Our target is a DUF1801 domain-containing protein from an unclassified Mucilaginibacter.

Here is its sequence: MEVNEYIQTLPEERQAAVLALHSLILSNDHSVKAKLSPMMGKIMIRYDQGETFKYALAGENKQLTLHCMPIYCNTRLKDKYLALLTGVKVQKGCINFVGKGPLPFEVLADLIAGCAAVDMPSIAARQKEHRQ

And here is our starting minibinder: QEELEEFSPLEQAARFEWFQSFYPPAEELNPEAAKEMFRKKFREYRPEYEEFIQLVRGSGELDVDEETERFFLQ

Computed backbone of the complex, before any changes:
């Protein structure tokens, strides 16, 4: 199943938001490729930088969720945007869209552009380097 | 059970927090049932948990929500 087909399987009211966030991620971080992937037993849009997990967009939850490893791995980046995000609940590396208002696309675009500077393969390699 | 013992208490709490981002707790979650579900899912999805922990360790920034840490480590 392709990503666009997956989006069309979601509730109609969810489809527009998921498509907008999907497009926002790809437009602001050119280092990732999107694929449909199970994560923790749930089908999601997974965005990898090289072979390293970077983002995931979960459309099937009670609330729309954006998993964002860069803000999990970079507290300064998280703190910069935590106060700017409205209508969301941030759980470490997860942004839950809990409000019923419009998504904060301007802030989210800026956040993803900042996340694009975080090199996930280098972070993954640091763990391997320490073991050697 | 042994898999959980390979990680520090803080790392185990971080993995529990990661699990909850995929399986948000229902209202008034039973603490013992939540931990048991986490253990089942950890065993089932071990490679994904290890991928997560590898990235957190590589970043050098291990941080867990204080409420989640107290809940898991009690």
């Amino acid at each position: 199943m392709e990503v666009n087909e997956y989006i069309q399987t979601l509730p109609e009211e969810r489809q527009a938001a998921v498509l907008a966030l999907h497009s926002l991620i790809l437009s602001n971080d050119h280092s990732v490729k999107a694929k449909l992937s199970p994560m923790m037993g749930k089908i999601m849009i997974r965005y990898d930088q090289g072979e390293t997990f970077k983002y995931a967009l979960a459309g099937e939850n009670k609330q729309l969720t954006l998993h964002c490893m860069p803000i999990y791995c970079n507290t300064r980046l998280k703190d910069k945007y935590l106060a700017l995000l409205t209508g969301v609940k941030v759980q470490k590396g997860c942004i839950n869209f809990v409000g019923k208002g419009p998504l904060p696309f301007e802030v989210l675009a800026d956040l993803i552009a900042g996340c694009a500077a975080v090199d996930m393969p280098s972070i993954a390699a640091r763990q391997k380097e320490h073991r050697q | 059970q042994e898999e959980l013992e390979e990680f520090s208490p803080l790392e185990q709490a971080a993995r529990f927090e990661w699990f909850q981002s995929f399986y948000p707790p229902a209202e008034e979650l039973n603490p013992e049932a939540a931990k048991e579900m986490f253990r089942k899912k950890f065993r089932e999805y071990r490679p994904e948990y290890e991928e997560f922990i590898q990235l957190v360790r590589g970043s050098g920034e291990l941080d867990v929500d204080e409420e989640t840490e107290r809940f898991f480590l009690q």

Every structure and outcome here comes from comparing computed complexes, and none is measured.

## Mutant 1: position 52

We begin with p.Phe52Gln. In the binder's second helix, Phe52 rests against the target's Met69 and Tyr72. The mutant's predicted grip is looser than before, so the starting design remains the current lead. No reliable bound arrangement emerges. Presumably a polar amide is a poor substitute for an aromatic ring on this greasy patch.

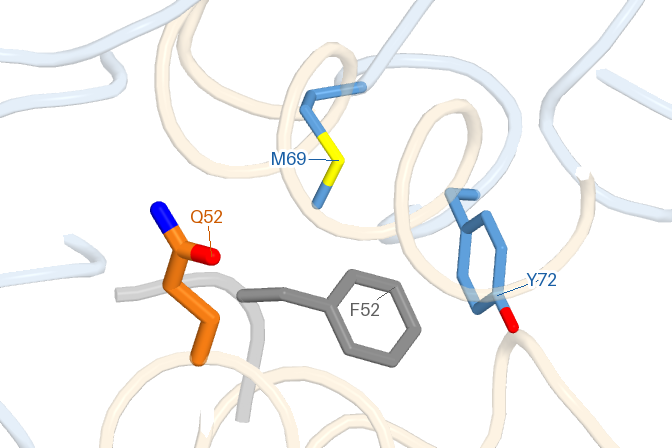
Here p.Phe52Gln is overlaid on the earlier pose, with the old side chain gray, the new one orange, and target Met69 and Tyr72 blue. Each close-up shows one of several predicted models, with close polar atoms joined by dashes; the text goes by what most predictions agree on, which may be fewer bonds.

## Mutant 2: position 49

A turn earlier, p.Tyr49Phe alters a ring that touches target Met40. In the modelled complex, this mutant binds far more favorably, and it becomes the current lead. Phe49 still touches Met40. Only the hydroxyl is gone, so a plausible reading is that a wholly nonpolar ring suits the methionine and avoids the cost of partly burying a polar group.

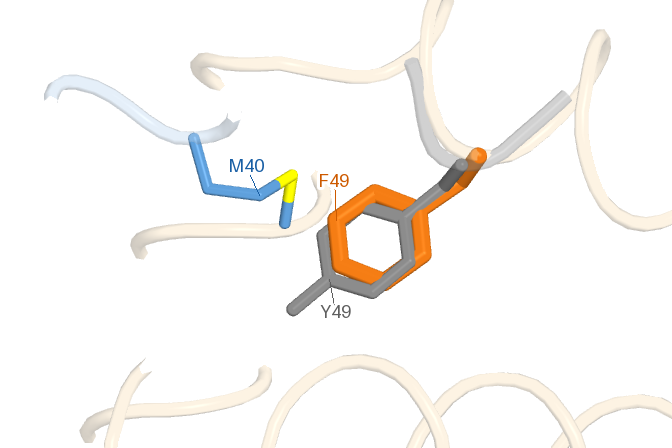
We see p.Tyr49Phe beside target Met40.

## Mutant 3: positions 48 and 64

Now take p.Glu48Asp + p.Val64Gln. Glu48, in helix 2, lies against target Met39 and Met40 and hydrogen-bonds to the Met40 backbone. Val64, in helix 3, has no regular partner. The predicted change in binding is a large decrease, and we keep the current lead. The binder cannot be placed with confidence, and this pair alone cannot tell us which mutation is responsible.

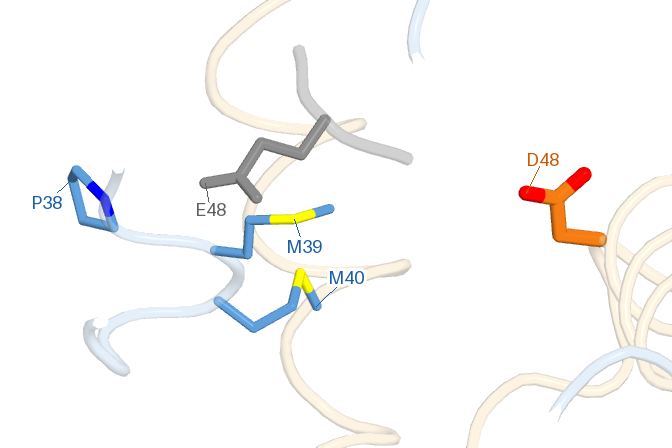
This overlay on the earlier pose shows p.Glu48Asp near target Pro38, Met39 and Met40.

## Mutant 4: position 52

With p.Phe52Asp, we return to the ring on target Met69 and Tyr72. Computed affinity falls far below the current lead's, and the mutation is dropped. Again we get no dependable pose. Both polar replacements fare poorly, which suggests that this site needs hydrophobic bulk, and a charge would be especially costly to bury.

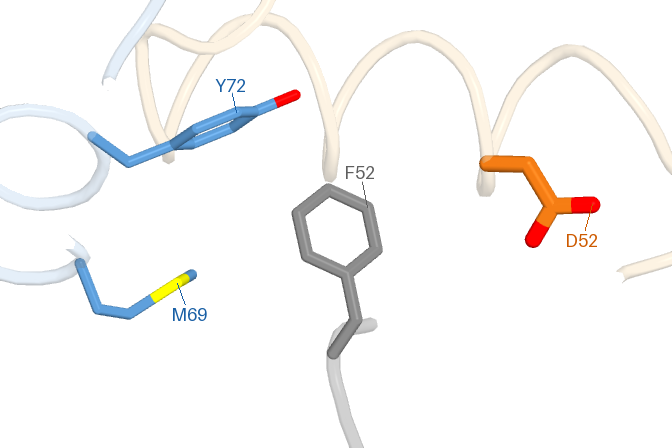
Here p.Phe52Asp is laid onto the earlier pose by target Met69 and Tyr72.

## Mutant 5: positions 27 and 64

Next is p.Glu27Arg + p.Val64Gln, in a loop and helix 3. Neither original residue consistently touches the target. With these in place, the target is predicted to be engaged less well, so the current lead stands. Arg27 only grazes target Gln91, and Gln64 finds no partner. Elsewhere, binder Asp63 loses target Lys92, while binder Trp18 trades target Met40 for Phe53 and Met69. That rearrangement may be the cost.

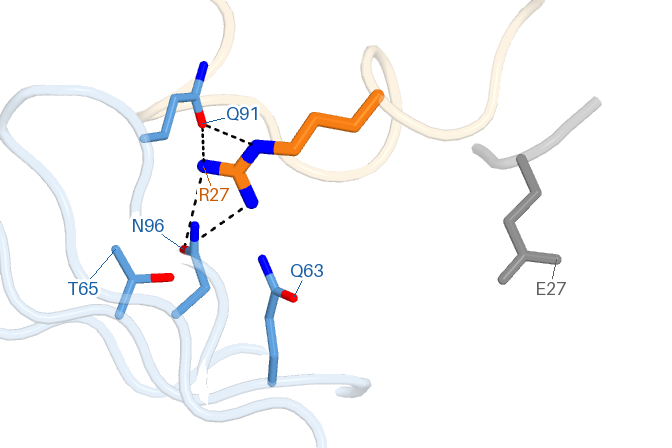
With the old binder laid onto the new pose, p.Glu27Arg appears with target Gln63, Thr65, Gln91 and Asn96.

## Mutant 6: position 46

Consider p.Arg46Pro. The binder's Arg46 sits in helix 2, without lasting target contact. The modelled grip is far looser than before, and arginine stays. No trustworthy pose is found. Proline lacks the backbone hydrogen that a helix uses for bonding, so it probably distorts this helix, which carries much of the interface.

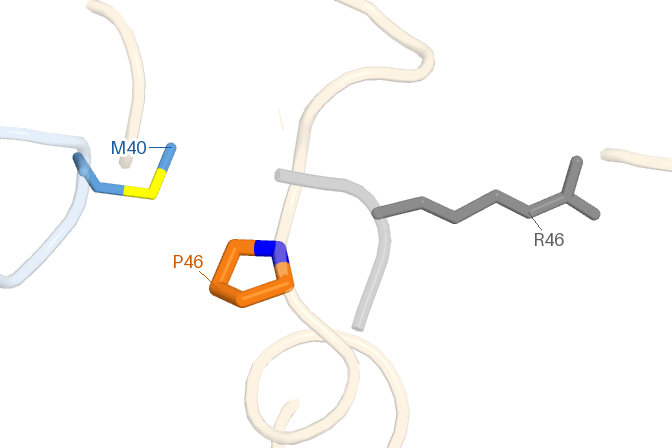
We see p.Arg46Pro superimposed on the earlier pose, with target Met40.

## Mutant 7: positions 45 and 51

Also in helix 2 is p.Tyr45Ile + p.Glu51Gln. Tyr45 covers target Met40 and Gly41, and Glu51 forms a salt bridge with the target's Arg46. In the computed complex, binding is far less favorable than for the current lead, which we retain. The binder's placement is uncertain. Losing the broad ring, the negative charge or both could explain the drop.

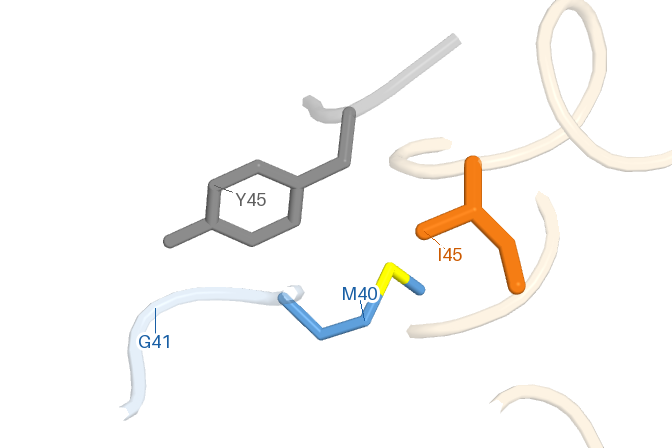
Here p.Tyr45Ile is overlaid on the earlier pose beside target Met40 and Gly41.

## Mutant 8: position 61

In helix 3 we have p.Glu61Thr. Glu61 lies along target Cys73, Asn74 and Thr75, hydrogen-bonding to both the backbone and side chain of Thr75. Predicted binding shows a large decrease, so glutamate stays. Thr61 merely brushes target Tyr72, Cys73 and Thr75, and binder Asp63 stops resting on target Lys92. Threonine seems too short to reproduce those hydrogen bonds.

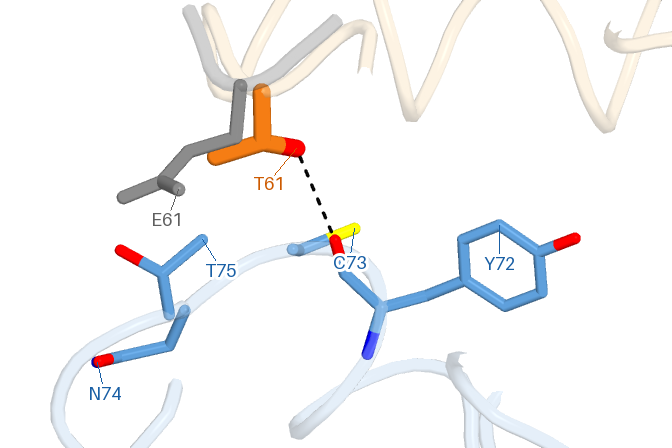
This is p.Glu61Thr with target Tyr72, Cys73, Asn74 and Thr75.

## Mutant 9: positions 54 and 58

Late in helix 2 comes p.Gln54Asn + p.Gly58Glu. Gln54 touches target Gln127, and the Gly58 backbone hydrogen-bonds to target Arg126. Expected affinity decreases relative to the current lead, and neither mutation is kept. Glu58 gains a salt bridge to Arg126 and a hydrogen bond to Gln127, but Asn54 scarcely reaches the target, and binder Trp18, Glu48 and Arg57 all lose contacts. Those losses may outweigh the local gain.

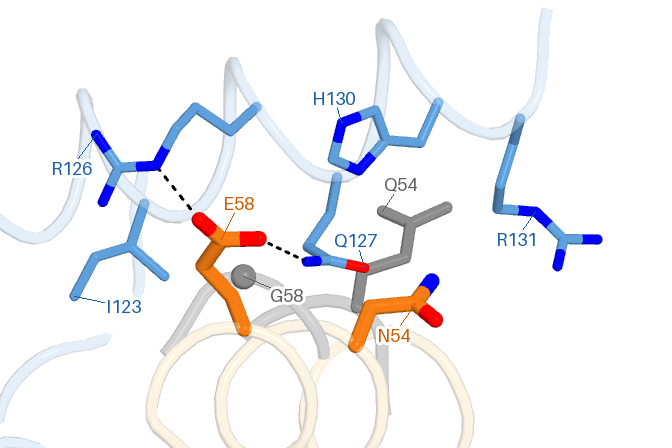
We see p.Gln54Asn + p.Gly58Glu with target Ile123, Arg126, Gln127, His130 and Arg131.

## Mutant 10: positions 15 and 54

Now consider p.Arg15Ala + p.Gln54Arg. Arg15, in helix 1, has no steady partner, while Gln54 touches target Gln127. With this pair in place, the target is predicted to be engaged better, giving us a new current lead. Ala15 stays off the interface, and Arg54 keeps Gln127. The backbone of binder Glu17 gains a hydrogen bond to target Gln91, although binder Asp63 loses its packing against target Lys92. A subtle reseating may help, but we cannot credit either mutation alone.

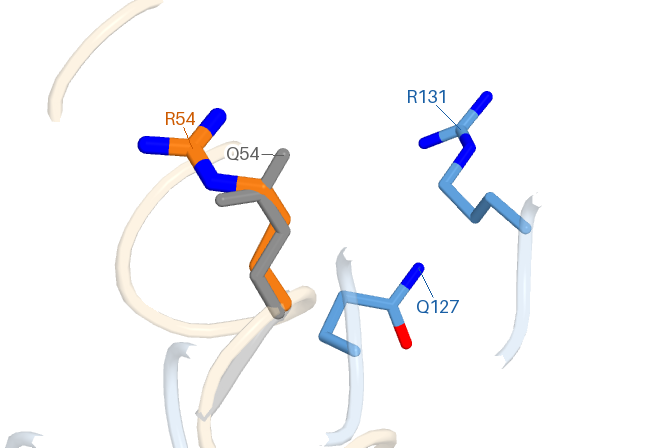
Here is p.Gln54Arg beside target Gln127 and Arg131.

## Mutant 11: positions 33 and 50

The pair p.Ala33Glu + p.Glu50Leu changes helix 2 residues with no regular target contact. The predicted grip is about as tight as before, and the current lead is unchanged. Neither new side chain engages the target, which probably explains the tolerance.

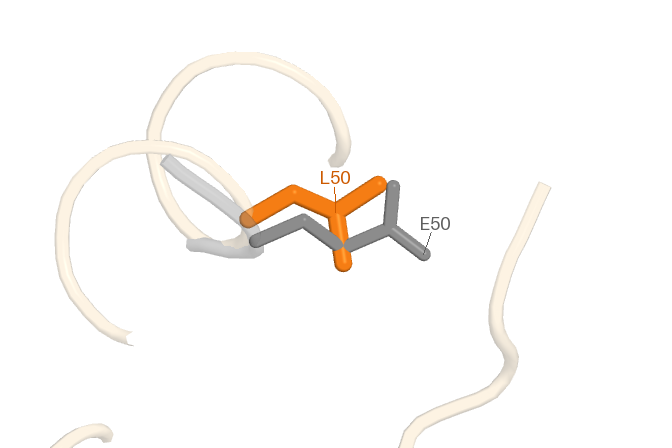
This is p.Glu50Leu, with no target residue near enough to draw.

## Mutant 12: positions 50 and 64

Next comes p.Glu50Leu + p.Val64Gln. Glu50 is off the interface, and Val64 now just brushes target Lys92. In the modelled complex, this mutant binds less favorably than the current lead and is set aside. Neither new residue holds the target, and binder Glu17 loses its bond to target Gln91. Since Leu50 is tolerated in the previous pair, suspicion falls on Gln64 in this setting.

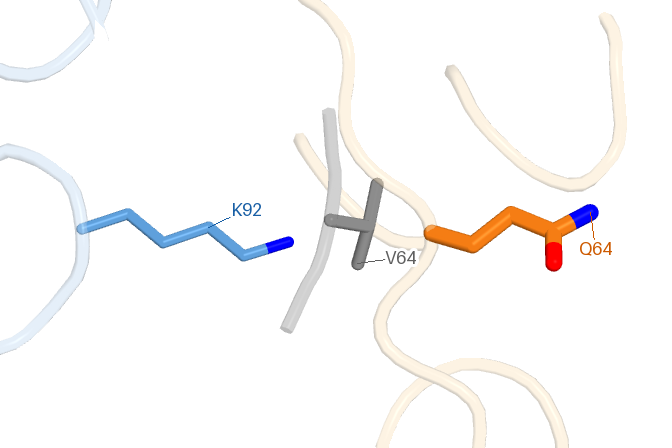
We see p.Val64Gln near target Lys92.

## Mutant 13: positions 20 and 57

Take p.Gln20Arg + p.Arg57Gln. Gln20, in helix 1, grazes target Gln91, and Arg57, in helix 2, leans on target Gln127. The computed change in binding is a decrease, so both are dropped. Arg20 and Gln57 only skim those partners, and salt bridges vanish between binder Glu17 and target Lys92, and between binder Asp63 and target Lys78. Those lost charge pairs may contribute.

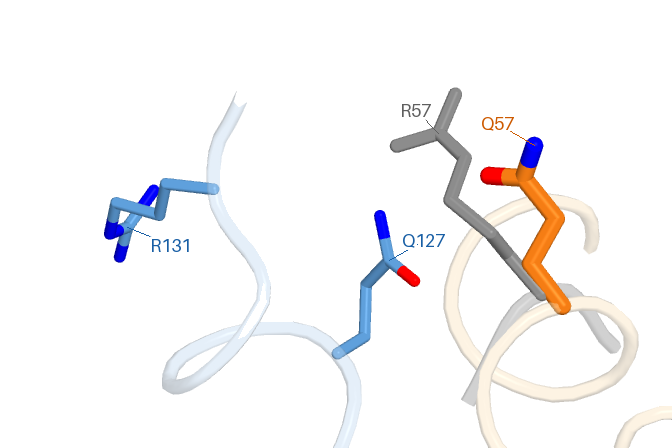
Here is p.Arg57Gln with target Gln127 and Arg131.

## Mutant 14: position 48

Now p.Glu48Asp comes alone, shortening the side chain on target Met39 and Met40. Predicted affinity roughly matches the current lead's, and we keep glutamate. Asp48 loses Met39 but still touches Met40 and bonds to its backbone, which apparently suffices. This hints that aspartate alone does not explain mutant 3, though the background differs.

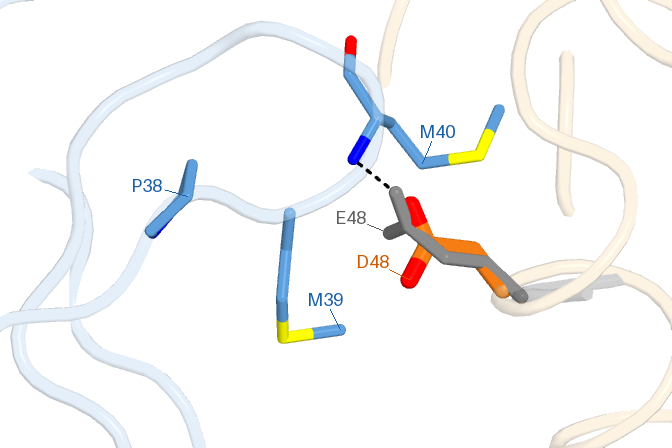
This is p.Glu48Asp beside target Pro38, Met39 and Met40.

## Mutant 15: positions 64 and 65

In helix 3, p.Val64Gln + p.Asp65Phe changes neighbours that each lightly touch target Lys92. With both in place, the target is predicted to be engaged better, and this becomes the current lead. Gln64 hydrogen-bonds to the backbone of target Tyr72 and touches Thr75 and Lys92, while Phe65 settles against Tyr72 and Lys92. Binder Trp18 and Glu61 gain packing against target His67 and Thr75 respectively, though binder Asp63 gives up polar bonds to target Lys78 and Lys92.

Every earlier mutant with Gln64 loses ground, so the new ring may seat this helix where glutamine can find partners. We never see Phe65 alone, however, so the credit belongs to the pair.

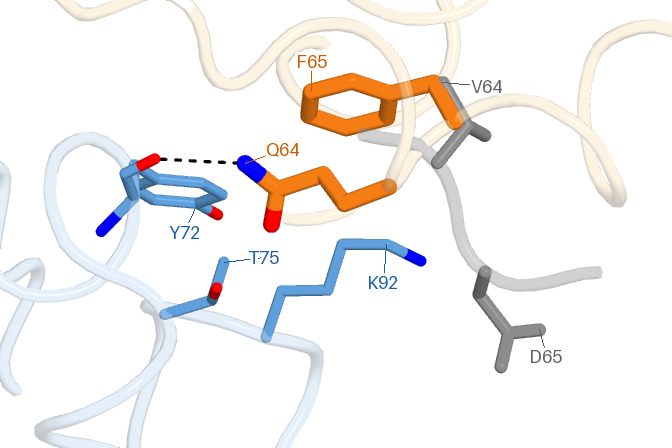
We see p.Val64Gln + p.Asp65Phe with target Tyr72, Thr75 and Lys92.

## Mutant 16: positions 5 and 48

Next is p.Glu5Asp + p.Glu48Asp. Glu5 is a loop residue without steady contact, and Glu48 holds target Met39 and Met40. The modelled grip is essentially no tighter or looser, so the current lead stays. Asp5 remains unengaged, and Asp48 preserves the methionine contacts and the backbone bond. Either acid seems adequate here.

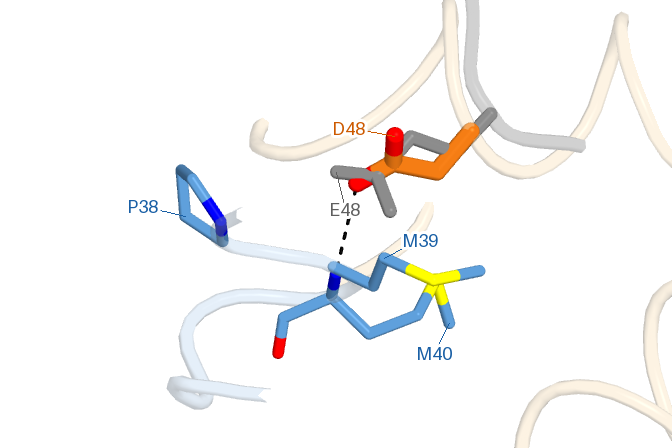
Here p.Glu48Asp appears with target Pro38, Met39 and Met40.

## Mutant 17: position 18

In helix 1, p.Trp18Tyr replaces a ring lying against target Phe53, His67 and Tyr72. In the computed complex, binding is about as favorable as for the current lead, and tryptophan stays. Tyr18 touches target Met40 instead, so one packing arrangement may compensate for the other.

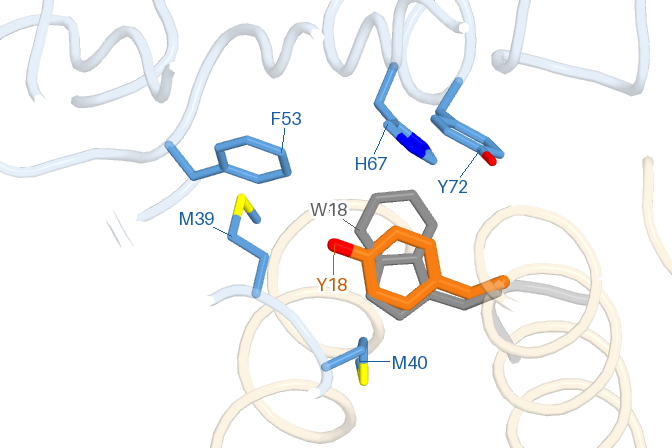
This is p.Trp18Tyr among target Met39, Met40, Phe53, His67 and Tyr72.

## What this target wants

Our best design is mutant 15, carrying p.Arg15Ala + p.Tyr49Phe + p.Gln54Arg + p.Val64Gln + p.Asp65Phe. It is predicted to bind far better than the start, with a confidently modelled interface.

Here is its sequence: QEELEEFSPLEQAAAFEWFQSFYPPAEELNPEAAKEMFRKKFREYRPEFEEFIRLVRGSGELDQFEETERFFLQ

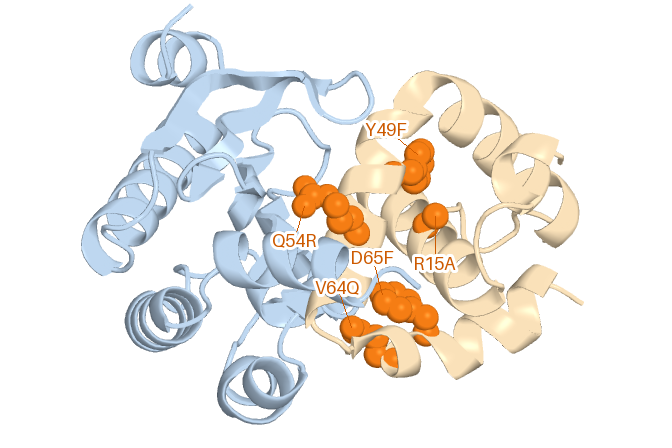
The whole final complex shows the target in pale blue, the binder in pale orange, and side chains changed from the start as orange spheres.

The predictions favor hydrophobic side chains on two target patches. Around target Met40, the binder places Phe22, Tyr45 and Phe49, with phenylalanine much preferred to tyrosine at 49. Around target Met69 and Tyr72, it places Phe52, Leu55 and Trp18, although tyrosine does about as well at 18.

Around that core, they favor polar groups that reach their partners: binder Glu61 to target Thr75, either acid at binder position 48 to the target's Met40 backbone, and possibly binder Glu17 and Glu51 to target Lys92 and Arg46. They also favor two pairs in the binder, Ala15 with Arg54, and Gln64 with Phe65.

In the binder, they disfavor polar residues at 52, proline at 46, threonine at 61, replacing Tyr45 and Glu51 together, and Gln64 without its aromatic neighbour. And even a new salt bridge may not pay when contacts slip elsewhere.